The target was a carrier domain-containing protein from Actinomycetes.

Target sequence: MADVDMTDVDMADGVVLAEWCDVLDVDAPSADDDFFELGGNSLLAVTLIERIESRLGVEVPLEQFFVDGRLGTLLDSARSAGAR

Starting minibinder sequence: SNPARFKRLVTLLKRIVKNLSDREKLATIVREVETAINKFPEAYKRTLMFALAYLKQMVAAPEAERPQYLAKGIDIIMATYYRSLADAARAANN

All structures and binding outcomes below came from computation, not from measurement.

## Candidate 1: Val17Ala

Val17, on binder helix 1, rested against target Val46 and Thr47. The predicted affinity for Val17Ala was severely compromised relative to the starting design, which remained the baseline. Alanine only grazed target Leu43, Val46 and Thr47, probably too short to cover this largely nonpolar patch.

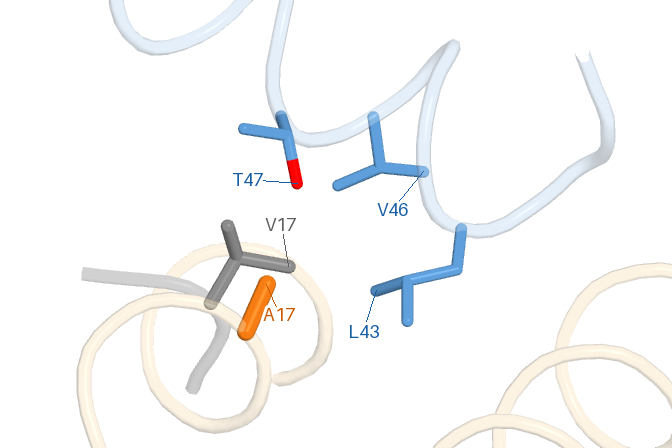
Val17Ala near target Leu43, Val46 and Thr47, with the old side chain gray, the new one orange and target residues blue. Here and below, any dashes link polar atoms that lie close in one sampled model; the discussion ignores those that don't recur across predictions.

## Candidate 2: Leu13Val, Val17Met, Tyr81Met

Binder Leu13 skimmed target Val46, Val17 met target Val46 and Thr47, and Tyr81, on helix 4, lay against target Glu63. According to the structural model, these substitutions greatly decreased binding. No reliable bound arrangement emerged. Methionine may have fitted the Val17 site poorly, but its effect could not be separated from the others.

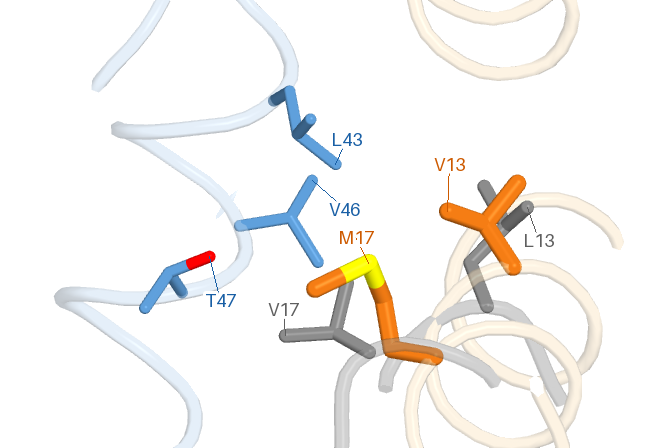
Val17Met and Leu13Val with target Leu43, Val46 and Thr47.

## Candidate 3: Ala71Leu

Ala71, on binder helix 4, scarcely reached target Ser42 and Leu43. Ala71Leu greatly strengthened predicted binding and became part of the baseline. Leucine settled against target Asn41, Ser42 and Leu43, likely filling space that alanine had left open.

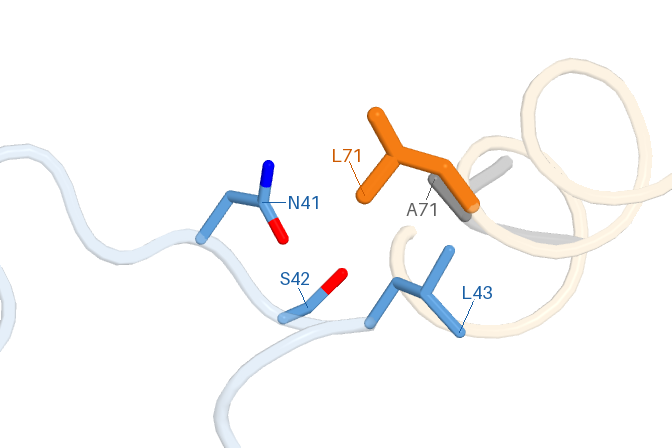
Ala71Leu with target Asn41, Ser42 and Leu43.

## Candidate 4: Asp75Ser

Asp75, on binder helix 4, hydrogen-bonded to target Ser42. The Asp75Ser variant, built from the new baseline, was predicted to be the weaker binder and was dropped. Serine kept the bond, so the contacts alone did not explain the loss. A charged carboxylate may be the better partner for the target hydroxyl.

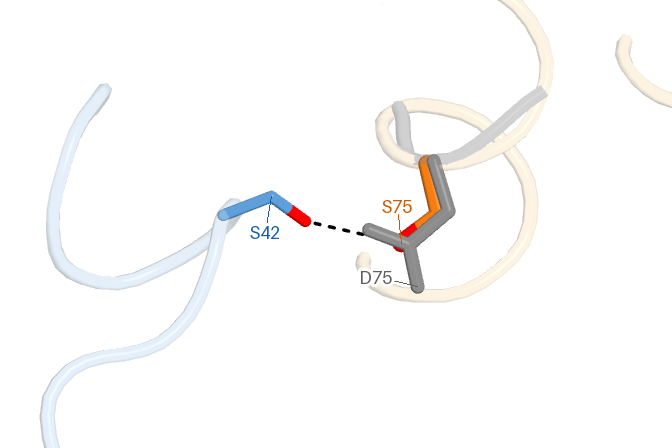
Asp75Ser with target Ser42.

## Candidate 5: Val10Ala

Val10, on binder helix 1, sat against target Leu62. In summary, Val10Ala was a predicted improvement, and it was carried forward.

Alanine still contacted Leu62. Elsewhere, binder Lys14 gained a hydrogen bond to the backbone of target Val60, and binder Met78 replaced Leu71 in packing against target Ser42. Binder Tyr82 moved its hydrogen bond from the backbone of target Glu63 to that of Phe66. The smaller side chain perhaps let the helices seat more comfortably.

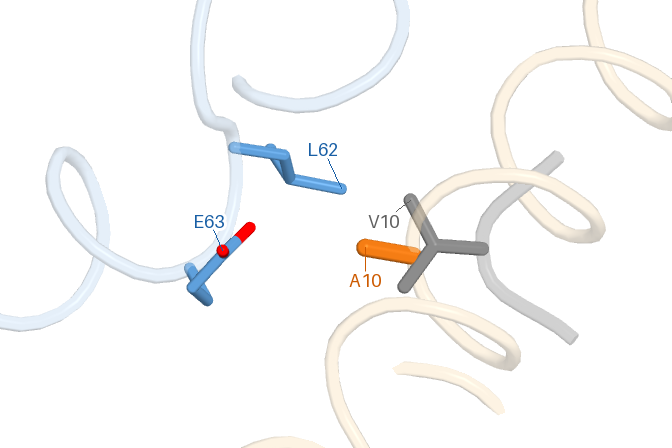
Val10Ala with target Leu62 and Glu63.

## Candidate 6: Ala10Val, Ile74Lys, Tyr82Phe

Binder Ala10 touched target Leu62. On helix 4, Ile74 covered target Ser42, Leu43 and Val46, while Tyr82 met target Phe66 and Val67 and bonded to the Phe66 backbone. With these substitutions, binding would be expected to suffer badly. The binder could not be placed with confidence. Undoing Val10Ala, burying a charge and removing the tyrosine hydroxyl could each have contributed.

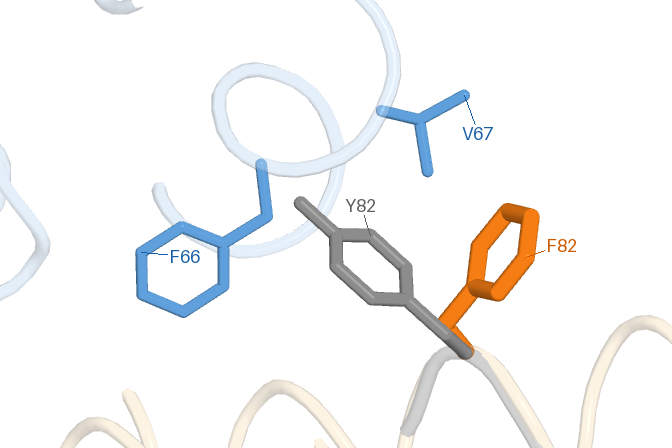
Tyr82Phe, overlaid on the baseline pose, with target Phe66 and Val67.

## Candidate 7: Val17Arg

Binder Val17 still lay against target Val46 and Thr47. Computed affinity for Val17Arg fell sharply, and no dependable complex was obtained. Arginine was probably too long and polar for this patch. Together with the alanine and methionine variants, this suggested a preference for a nonpolar side chain of valine's size.

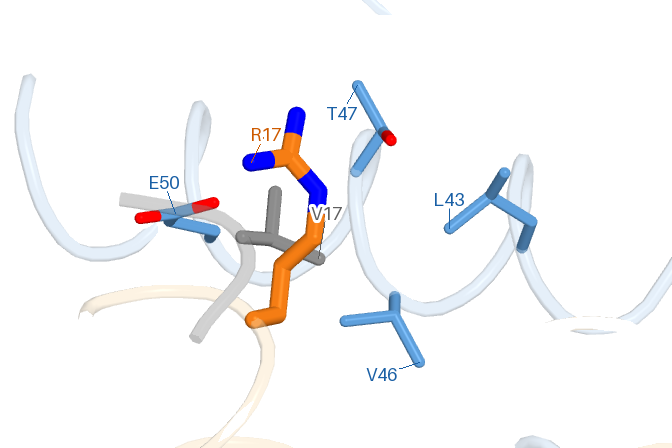
Val17Arg with target Leu43, Val46, Thr47 and Glu50.

## Candidate 8: Met78Gly

Met78, on binder helix 4, contacted target Ser42 and Phe66. In the model, Met78Gly decreased binding by a wide margin. Glycine hardly reached Phe66, and new contacts from binder Leu71 to target Ser42 and binder Ile74 to target Phe66 did not compensate. Glycine likely left a gap and loosened the helix.

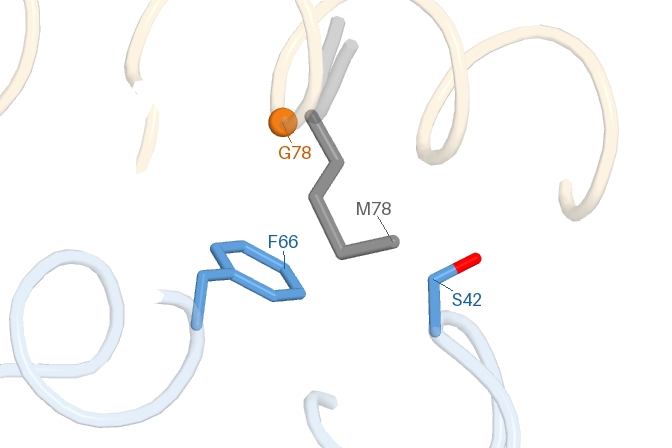
Met78Gly with target Ser42 and Phe66.

## Candidate 9: Pro67Lys, Ile74Trp, Asp75Ser

Along binder helix 4, Pro67 brushed target Leu43, Ile74 covered target Ser42, Leu43 and Val46, and Asp75 bonded to target Ser42. The combination greatly weakened modelled binding and left the pose uncertain. Asp75Ser had already been unfavorable alone, and tryptophan may have crowded the site, though the share of each substitution was unknown.

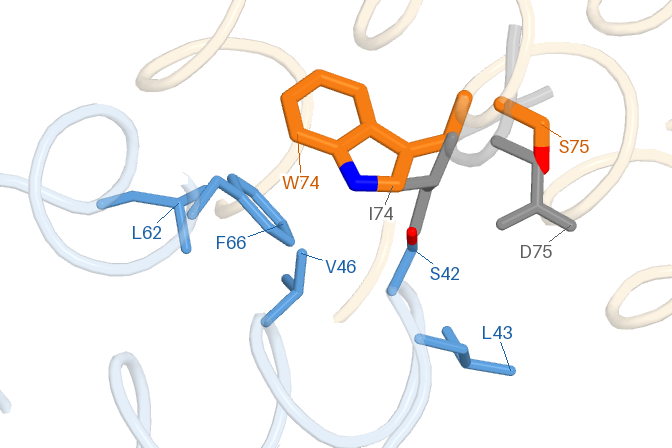
Ile74Trp and Asp75Ser with target Ser42, Leu43, Val46, Leu62 and Phe66.

## Candidate 10: Lys7His, Ile74Gln, Asp75Asn

Lys7, on binder helix 1, formed a salt bridge with target Glu59, while binder Ile74 and Asp75 held the patch around target Ser42. Built from the baseline, this variant was predicted to be much the weaker binder. Its contacts could not be assigned reliably. Removing two charges and making position 74 polar were all plausible causes.

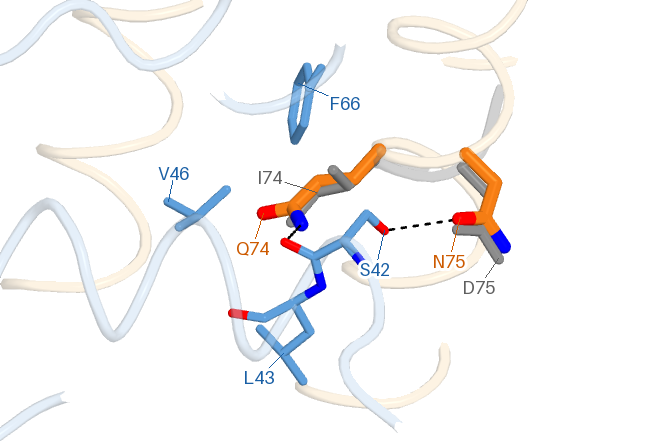
Ile74Gln and Asp75Asn with target Ser42, Leu43, Val46 and Phe66.

## Candidate 11: Ile74Glu

Binder Ile74, lying over target Ser42, Leu43 and Val46, was here replaced alone. Ile74Glu amounted to a major predicted setback, with no trustworthy pose. A carboxylate probably could not shed its water favorably beside leucine and valine. The lysine, tryptophan and glutamine combinations also fitted a need for a medium-sized aliphatic residue here.

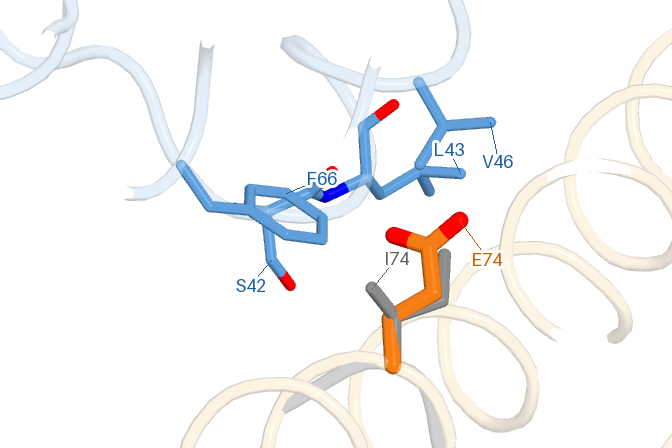
Ile74Glu, overlaid on the baseline pose, with target Ser42, Leu43, Val46 and Phe66.

## Candidate 12: Asp75Leu

Binder Asp75 retained its hydrogen bond to target Ser42 in the baseline. If Asp75Leu were made, binding would be expected to weaken greatly. Leucine pressed against Ser42 without bonding to it, likely leaving the hydroxyl covered but short of a partner.

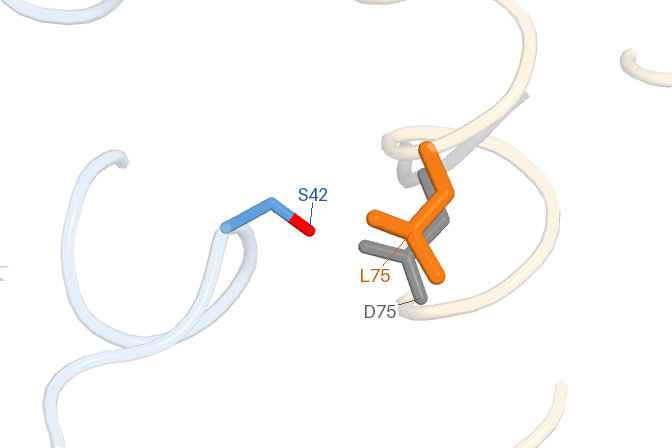
Asp75Leu with target Ser42.

## Candidate 13: Ala43Asp, Phe50Asp, Met78Val

Ala43 and Phe50, on binder helix 3, had no consistent target contact, whereas binder Met78 touched target Ser42 and Phe66. Predicted affinity for the trio improved, and all three entered the baseline.

Neither aspartate engaged the target steadily, and valine kept only the Phe66 contact. Unlike glycine, a compact nonpolar side chain apparently sufficed there. The contacts did not explain the gain, and no single substitution could be credited.

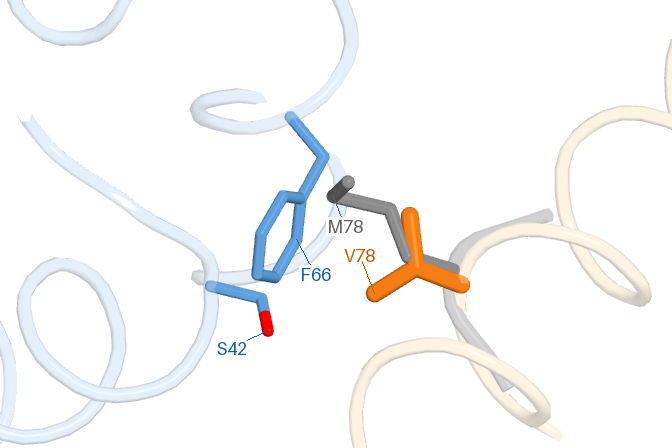
Met78Val with target Ser42 and Phe66.

## Candidate 14: Pro3Ala

Pro3, early in binder helix 1, made no lasting target contact. According to the model, Pro3Ala left binding essentially unaffected, and the baseline was kept. Alanine also stayed clear of the interface, which probably explained the neutral result.

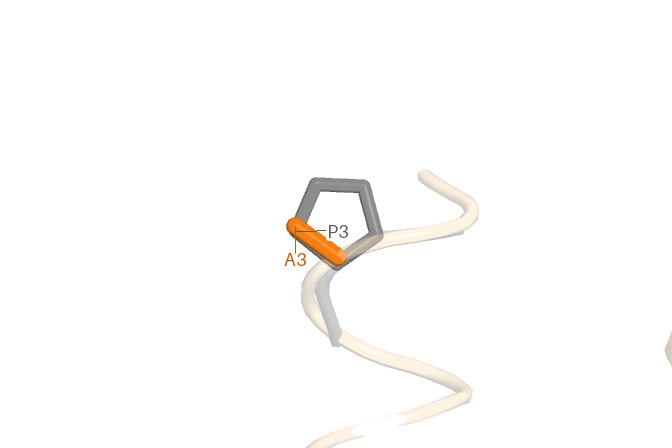
Pro3Ala, with no target residue near enough to draw.

## Candidate 15: Lys14His

Lys14, on binder helix 1, lay along target Glu50 and Glu53 and formed a salt bridge with the latter. Lys14His drastically weakened predicted binding, and no convincing pose remained. Histidine, shorter and mostly uncharged, likely could not sustain the bridge.

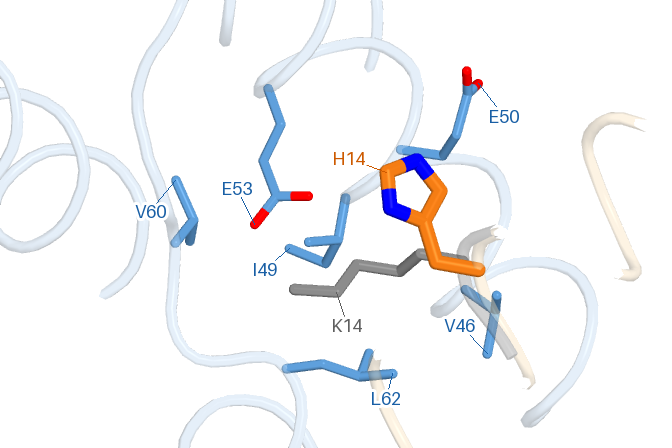
Lys14His with target Val46, Ile49, Glu50, Glu53, Val60 and Leu62.

## Candidate 16: Leu85Ile

Leu85, on binder helix 4, lightly touched target Val67. The Leu85Ile variant was computed to be neither clearly stronger nor weaker than the baseline and was not retained. Isoleucine made the same glancing contact, suggesting that branching mattered little at this edge.

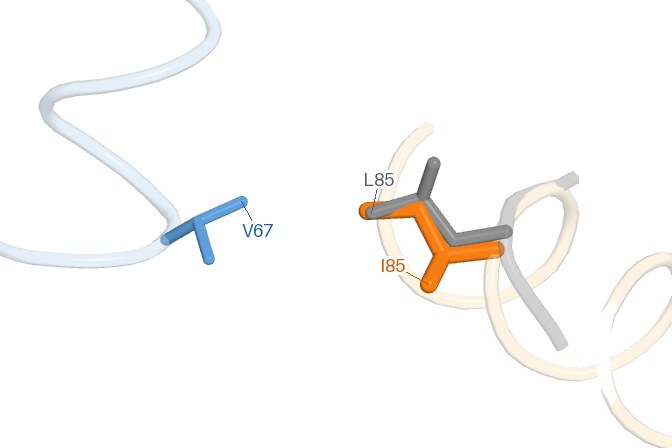
Leu85Ile with target Val67.

## Final design

Candidate 13 was the best overall, carrying Val10Ala, Ala43Asp, Phe50Asp, Ala71Leu and Met78Val. It was predicted to bind far better than the start, with a confidently modelled interface.

Final sequence: SNPARFKRLATLLKRIVKNLSDREKLATIVREVETAINKFPEDYKRTLMDALAYLKQMVAAPEAERPQYLLKGIDIIVATYYRSLADAARAANN

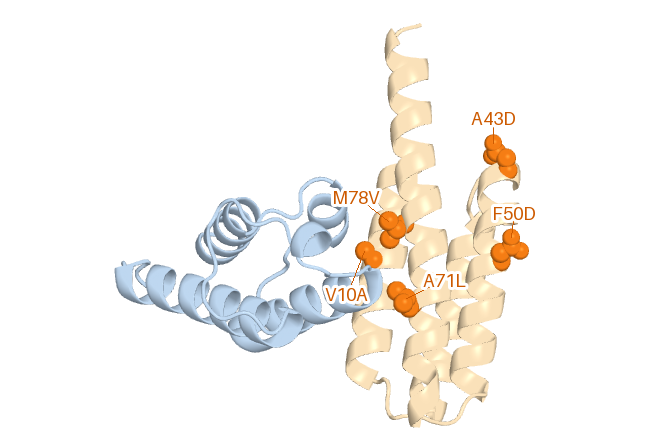
The final complex, with the target pale blue, the binder pale orange and side chains differing from the start as orange spheres.

## What the target wants from a binder

The predictions favored well-fitted nonpolar side chains over target Leu43 and Val46, supplied by binder Val17, Leu70, Leu71 and Ile74. They preferred alanine to valine at binder position 10, facing target Leu62, and a nonpolar side chain at 78, facing target Phe66.

Among polar contacts, they favored binder Lys14 paired with target Glu53 and binder Asp75 bonded to target Ser42. Binder Lys7, Lys18, Tyr81 and Tyr82 met target Glu59, Glu50, Glu63 and Phe66, respectively, although these four, like binder Leu70, were never tested alone.

On the binder, the predictions argued against alanine or arginine at 17, charge and possibly polarity or extra bulk at 74, glycine at 78, and giving up the charged side chains at 14 and 75.